# Reading a nanobody interface with a DUF3813 domain-containing protein

The target, a DUF3813 domain-containing protein or one domain of it: MGNLLFQQARDAVENAVSCSSGTEQQDLVYRAKNALQSAYANSSTAEKVQLREMQEQLQNITNLH

The starting nanobody (VHH): EVQLVESGGGLVQAGGSLRLFCAASGFTSPNADMAWLRQAPGKRREWVADITGDGRLYYADSVKDRFTISRDNAKNTVSLQMNSLKPEDTAIYFCARVEFDDDDDDYPGLPYEVYWGQGTQVTVSS

Predicted complex (target, then binder):
Amino acid sequence: MGNLLFQQARDAVENAVSCSSGTEQQDLVYRAKNALQSAYANSSTAEKVQLREMQEQLQNITNLH
Amino acid sequence: EVQLVESGGGLVQAGGSLRLFCAASGFTSPNADMAWLRQAPGKRREWVADITGDGRLYYADSVKDRFTISRDNAKNTVSLQMNSLKPEDTAIYFCARVEFDDDDDDYPGLPYEVYWGQGTQVTVSS
């Protein structure tokens, strides 16, 4: 649990994935990418695995647009 | 071609031991961060243990005095020694490998990939 930046990244990705507005979603994806980059540097190995899965979710959104 | 293959799973009585192996092939870095995770029926996948590229070891509280993670760089394998097994250790065990790539700049995201094996079943009977 402990990693605040990890939790912020998870929240940002969830917001981007659940958004139905294409223009708003692009901003949310941008914010989520930044949150992932902020989180990984001090993350555990287990957290790195989860952060990578989140990035794949964002990539899937981008490919659909 | 990169690949992770888990092995060593099986059926064992409570109190017994098993040793799992995760063999890596095709990877260029010998000292990657690697982890074992497990998923029991009807439950979320949970972290079990990991070994960092610089050799530090971490364990989930539920396993820390019973399981030992180790690495053999010459054979490019990571293993998980599981002692004093309990029925609640029954799960599919997966290994995961974190592989950093400095050329992953095309998409501004994480500078690493995670590779997974297919999993190996461990069943502990009471």
């Amino acid at each position: 649990m402990g990693n605040l930046l990890f939790q912020q990244a998870r929240d940002a990705v969830e917001n981007a994935v659940s958004c139905s507005s294409g223009t708003e979603q692009q901003d949310l994806v941008y914010r989520a990418k930044n949150a992932l980059q902020s989180a990984y540097a001090n993350s555990s190995t287990a957290e790195k695995v989860q952060l990578r899965e989140m990035q794949e979710q964002l990539q899937n959104i981008t490919n659909l647009h | 071609e990169v690949q992770l293959v888990e092995s060593g799973g099986g059926l064992v009585q409570a109190g017994g031991s098993l040793r799992l192996f995760c063999a890596a092939s095709g990877f260029t870095s010998p000292n990657a961060d690697m982890a074992w995770l497990r998923q029991a029926p009807g439950k979320r996948r949970e972290w079990v243990a990991d070994i960092t590229g610089d050799g530090r070891l971490y364990y989930a509280d539920s396993v820390k005095d019973r399981f030992t993670i180790s690495r053999d760089n010459a054979k490019n394998t990571v293993s998980l020694q599981m002692n004093s097994l309990k029925p609640e250790d029954t799960a599919i065990y997966f290994c995961a490998r974190v592989e950093f790539d400095d050329d992953d700049d095309d998409y501004p995201g994480l500078p690493y990939e995670v590779y997974w094996g297919q999993g190996t079943q461990v069943t502990v009977s009471s």

The site lay on the target's helices. Nanobody CDR3 residues 109 to 114 ran across target L36, Q37, Y40, K48, V49, L51, R52 and Q55. Nanobody D33 and D50 rested on target T45, while framework W47, W116 and R45 met target A46, V49 and E53, respectively.

Numbering is sequential along each chain, with no antibody scheme. All structures and outcomes here were computed, and none was measured.

## CDR3 and the surface around target Y40

The first mutant combined A35->S in CDR1 with Y107->D in CDR3, replacing residues that grazed target T45 and K33, respectively. Predicted binding was greatly diminished. No reliable pose emerged, and the two effects could not be separated.

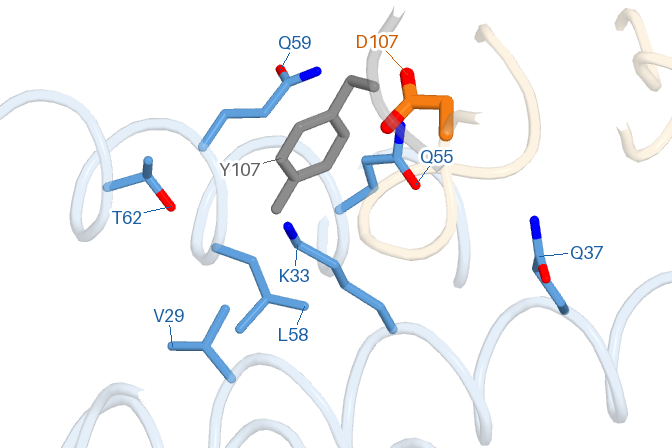
Y107->D laid onto the earlier pose near target K33 and Q55, with the old side chain gray, the new one orange and target residues blue. These views use one predicted model apiece and draw its polar contacts as dashes; only those that persist from model to model count as bonds in the text.

V114->Q replaced a valine lying against target V49 and R52. The modelled advantage went to the running best, still the starting design, by a wide margin. The mutant could not be placed confidently; a longer, polar amide probably suited the greasy surface of target V49 poorly.

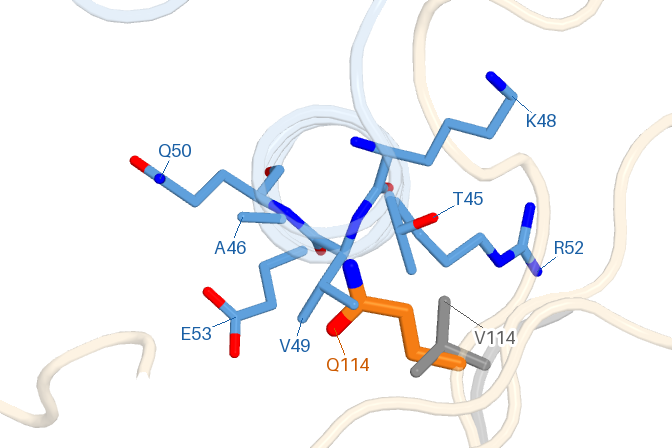
V114->Q laid onto the earlier pose beside target V49 and R52.

Y112->F took the hydroxyl off a tyrosine that contacted target Y40 and K48 and hydrogen-bonded to the latter's backbone. Predicted affinity stayed at parity, and the substitution was not kept. Phenylalanine lost that bond but retained the packing and its own backbone bond to target R52, which it now also leaned against. The ring apparently mattered more than the hydroxyl.

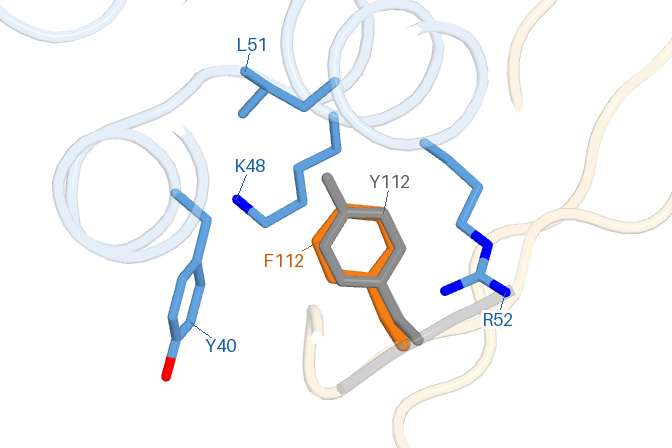
Y112->F among target Y40, K48 and R52.

G109->L added a side chain where glycine had offered only a backbone hydrogen bond to target Q37. Computed binding was preserved, and glycine stayed. Leucine kept the bond and touched target K33, L36, Q37 and Q55, but nanobody R44 now sat near target R10, and repulsion may have offset the added packing.

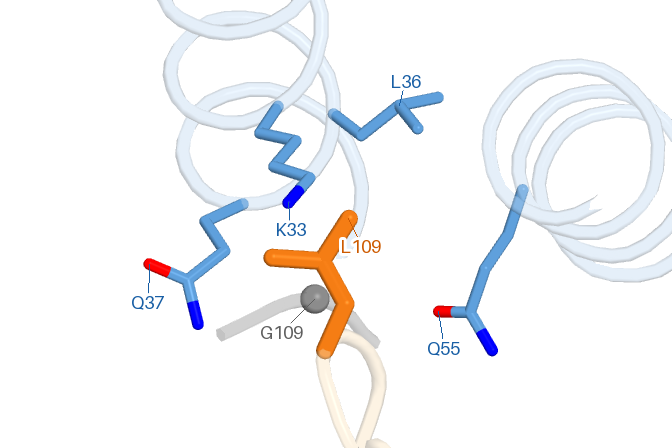
G109->L beside target K33, L36, Q37 and Q55.

P111->I replaced the proline resting on target Y40. The prediction heavily favored the running best. There was no convincing pose although isoleucine is also hydrophobic, suggesting that proline's ring shape or backbone restraint was what counted.

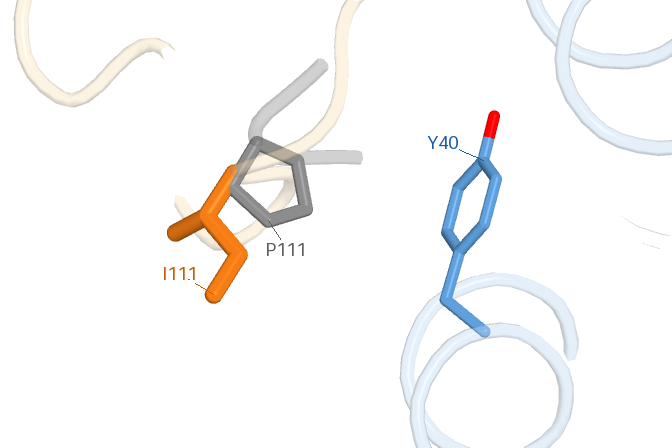
P111->I next to target Y40.

The next mutant carried D50->E in CDR2, against target T45; D104->I, at a position without a steady contact; and E113->D, which shortened the salt-bridge partner of target R52. The result was a predicted affinity loss. With no trustworthy pose, the cause remained open, though conserving charge at both contact positions had not protected this combination.

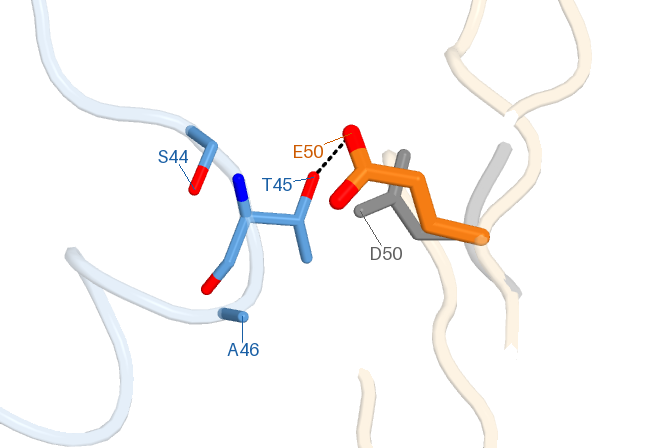
D50->E near target S44, T45 and A46.

P111->L and V114->I enlarged the proline on target Y40 and the valine on target V49 and R52. Modelled binding fell sharply, leaving no dependable pose. This fitted a need for proline at 111, although the extra bulk at 114 could also have hurt.

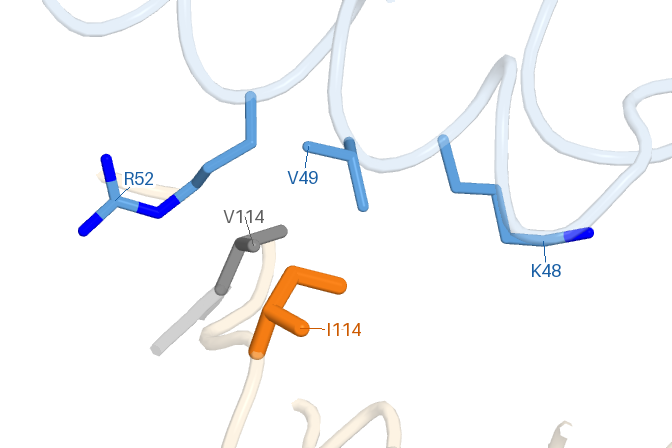
V114->I beside target K48, V49 and R52.

## The rim near target K33, and CDR1

Y107->E put an acid in place of the tyrosine that brushed target K33. The predicted advantage went to the mutant, which became the running best. E107 made no steady contact, while nanobody D50 gained a hydrogen bond to the backbone of target A46. The local contacts did not explain the gain, nor why aspartate here, paired with A35->S, had fared so differently.

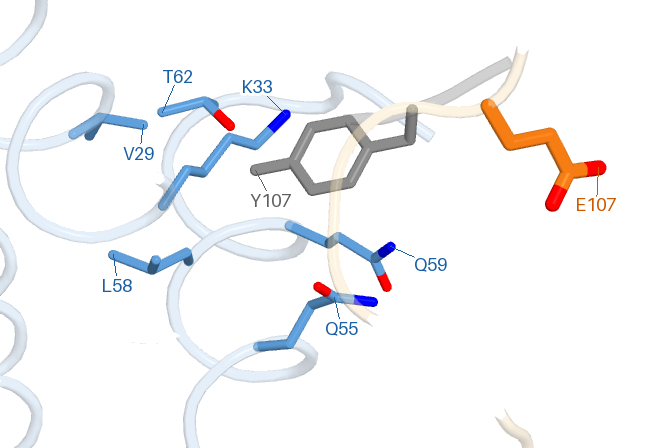
Y107->E near target K33, Q55 and Q59.

N31->D changed a CDR1 residue with no lasting target contact. Predicted affinity was level, and asparagine stayed. The aspartate found no partner either, presumably lying too far away to matter.

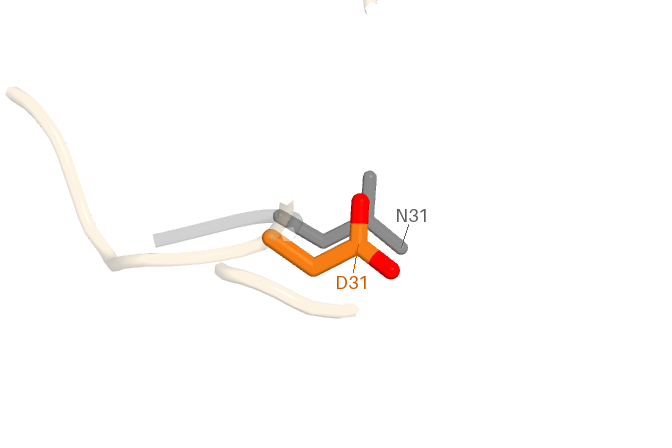
N31->D, with no target residue close enough to draw.

P108->Q, G109->D and E113->R came together. The proline had skimmed target K33 and Q37, the glycine backbone had bonded to target Q37, and the glutamate had paired with target R52. Predicted binding was enhanced, and all three were carried forward.

Q108 lay against target Y30 and K33 and hydrogen-bonded to target N34, Q37 and the Y30 backbone. D109 kept its backbone bond and took over the salt bridge to target R52, and nanobody L110 reached target Q37. Together these gains plausibly outweighed placing R113 beside the like-charged target R52, along with the loss of D50's bond to target A46 and F100's contact with target Y40.

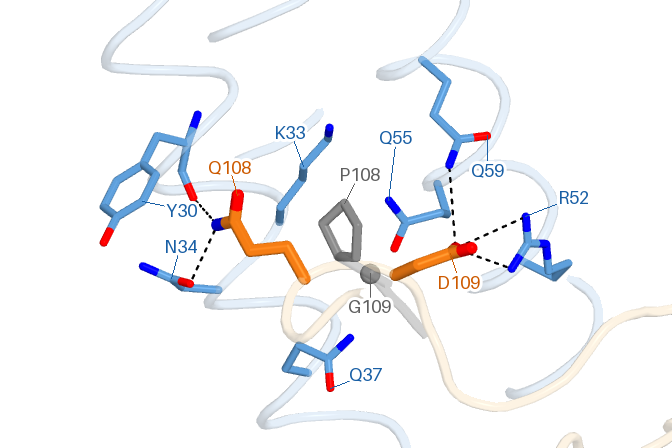
P108->Q and G109->D with target Y30, N34, Q37 and R52.

## The middle of CDR3 and its neighbors

D50->M, Q108->Y and V114->Y replaced the contact with target T45, the new hydrogen bonds around target N34, and the valine on target V49 and R52. The running best held a large computed advantage. No credible pose was found; any of these bulkier side chains could have crowded the interface.

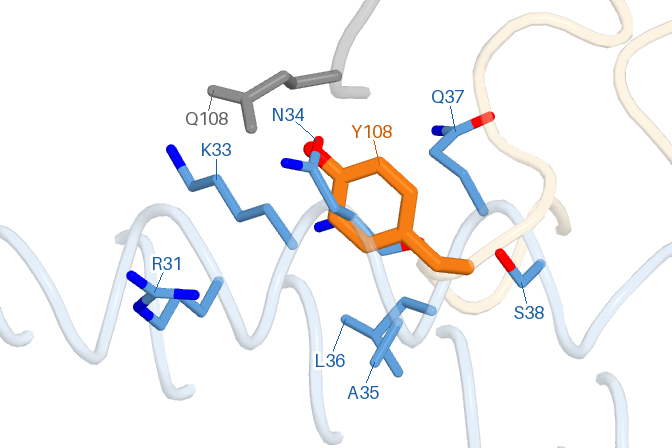
Q108->Y laid onto the earlier pose near target K33, N34 and Q37.

L110->T altered the leucine nestled among target L36, Q37, Y40, L51 and Q55. A large predicted affinity loss followed, with no settled pose. Threonine was probably too short and polar to cover this partly hydrophobic patch.

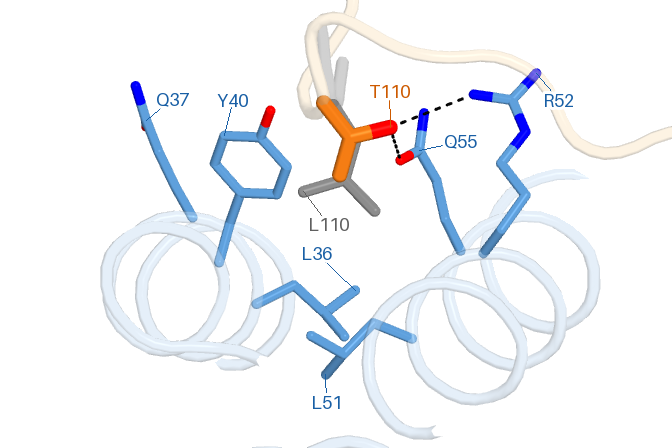
L110->T among target L36, Y40, L51 and Q55.

Q108->G removed the side chain reaching target Y30, K33 and N34, while R113->W removed the positive charge beside target R52. Modelled binding was preserved, and neither was adopted. G108 kept only the backbone bond to target Q37, and W113 lay against target R52. Nanobody D109 traded its salt bridge for a hydrogen bond to target Q55, and L110 lost contact with target Q37. New packing and relief of repulsion may have balanced the losses.

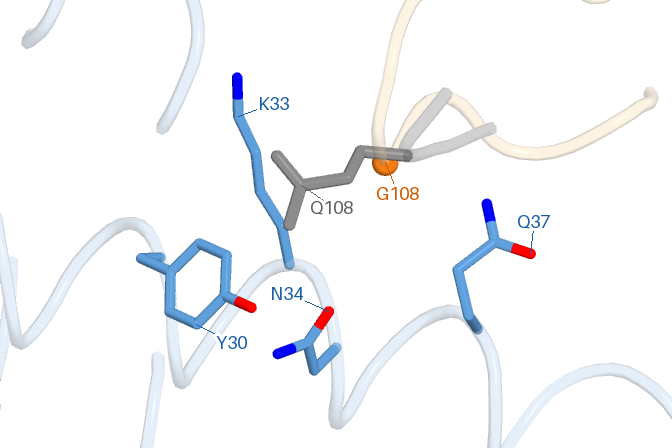
Q108->G near target Y30, K33, N34 and Q37.

L57->T, at a CDR2 position with no steady contact, accompanied Q108->P and D109->G, which reverted the residues bonding to target N34 and R52. The predicted edge went clearly to the running best. Proline only skimmed the surface, the salt bridge disappeared, and nanobody L110 lost its contact with target Q37 and its backbone bond to target Q55. D50 regained its bond to target A46, apparently too little to compensate.

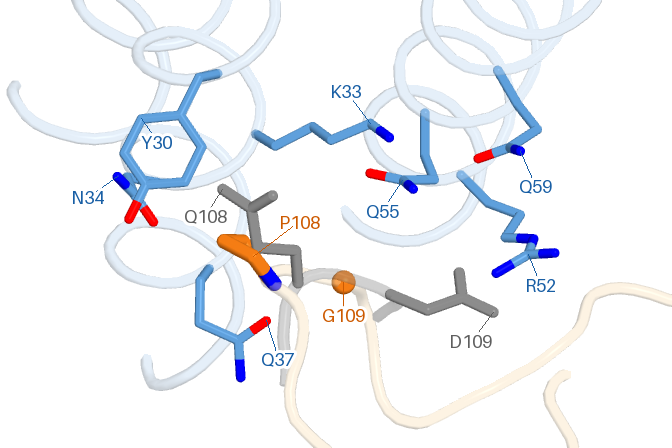
Q108->P and D109->G with target Y30, N34, Q37 and R52.

## The aromatic residues at target K48

F100->E and Y112->F changed two rings that touched target K48, the tyrosine also meeting target Y40 and R52. The pair gave a predicted affinity gain and became part of the running best. E100 had no steady contact. F112 kept the packing without the hydroxyl's bond, and nanobody L110 lost its backbone bond to target Q55.

The earlier tie for Y112->F hinted that F100->E contributed, perhaps through long-range attraction to target K48. However, the background had changed, and the contacts alone did not explain the improvement.

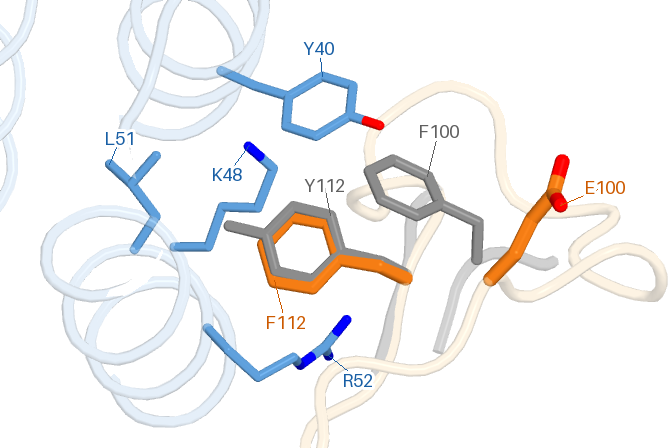
Y112->F and F100->E around target Y40, K48 and R52.

## The aspartates of CDR2 and CDR3

D54->G removed a CDR2 acid with no stable partner, and D109->G removed the one bridging to target R52 and by now hydrogen-bonding to target Q59. Expected binding was greatly diminished, with no reliable pose. Both mutants that restored G109 had lost ground, suggesting that D109 mattered once E113 was gone, though neither isolated it.

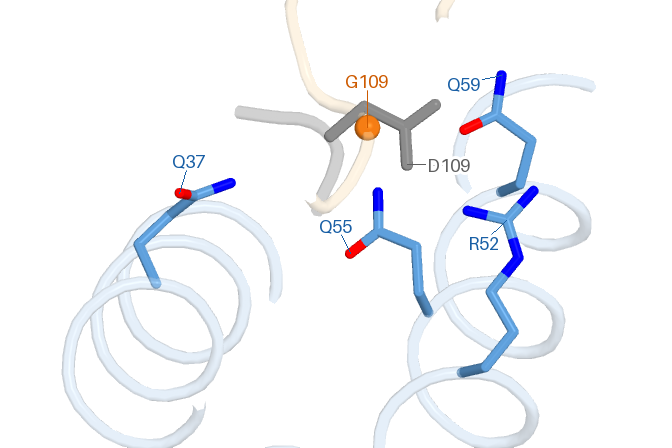
D109->G near target Q37, R52 and Q59.

D50->E, this time alone, lengthened the acid resting on target T45. The prediction favored the running best by far. Glutamate still touched that threonine and even added hydrogen bonds to its side chain and backbone, so the contacts did not account for the loss. The extra length may have strained the surrounding fit.

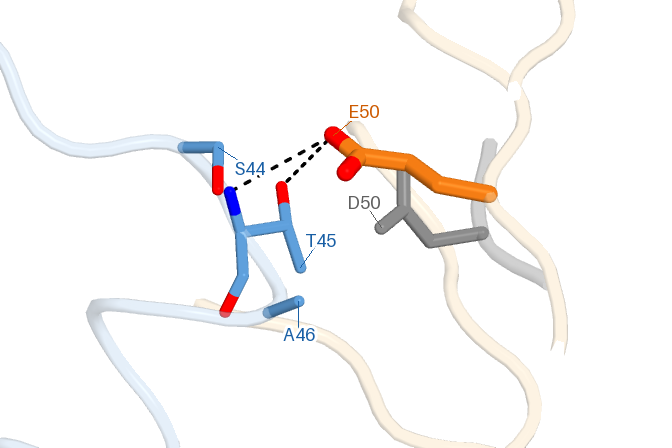
D50->E beside target S44, T45 and A46.

D106->S, D109->Y and F112->D replaced an acid without a steady contact, the acid bonded to target Q37, R52 and Q59, and the ring against target Y40, K48 and R52. Predicted affinity dropped steeply, and the mutant could not be placed with confidence. Losing the salt bridge and putting a charge where a ring had packed were both plausible causes.

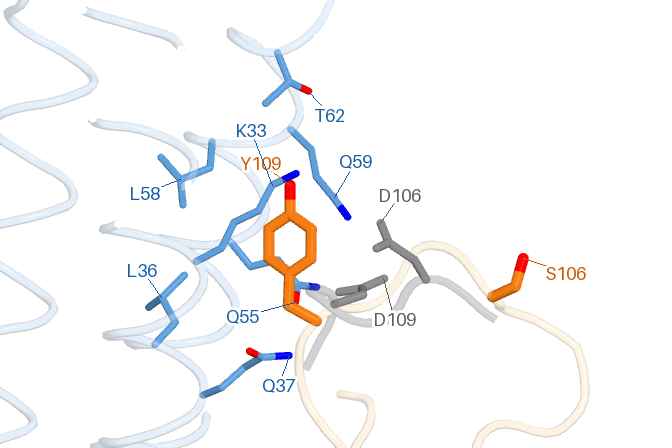
D109->Y and D106->S near target K33, Q37, Q55 and Q59.

## The whole interface

The best design overall carried F100->E, Y107->E, P108->Q, G109->D, Y112->F and E113->R. Its predicted binding was far better than the starting nanobody's, with moderate confidence in the modelled interface.

Its sequence: EVQLVESGGGLVQAGGSLRLFCAASGFTSPNADMAWLRQAPGKRREWVADITGDGRLYYADSVKDRFTISRDNAKNTVSLQMNSLKPEDTAIYFCARVEEDDDDDDEQDLPFRVYWGQGTQVTVSS

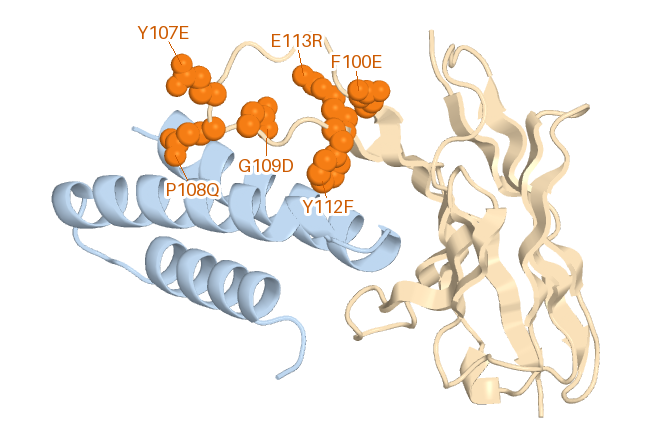
The final complex, with the target pale blue, the nanobody pale orange and side chains that differ from the start as orange spheres.

Against this target, the predictions favored a hydrophobic CDR3 core: leucine at 110 over target L36, Y40 and L51, proline at 111 on target Y40, phenylalanine or tyrosine at 112 by target K48, and a compact valine at 114 on target V49. They also favored an acid within reach of target R52, finally supplied by D109. Glutamine at 108 extended the interface to target Y30 and N34, although glycine there tied when paired with tryptophan at 113.

At the edges, the favored design had glutamates at 100 and 107 without steady contacts, kept D33 and the short D50 on target T45, and retained the framework contacts, which were never varied. The predictions argued against polar replacements at 110 or 114, removing proline 111 and lengthening residue 50. Less directly, they also argued against a charge at 112, or giving up D109 without another acid for target R52.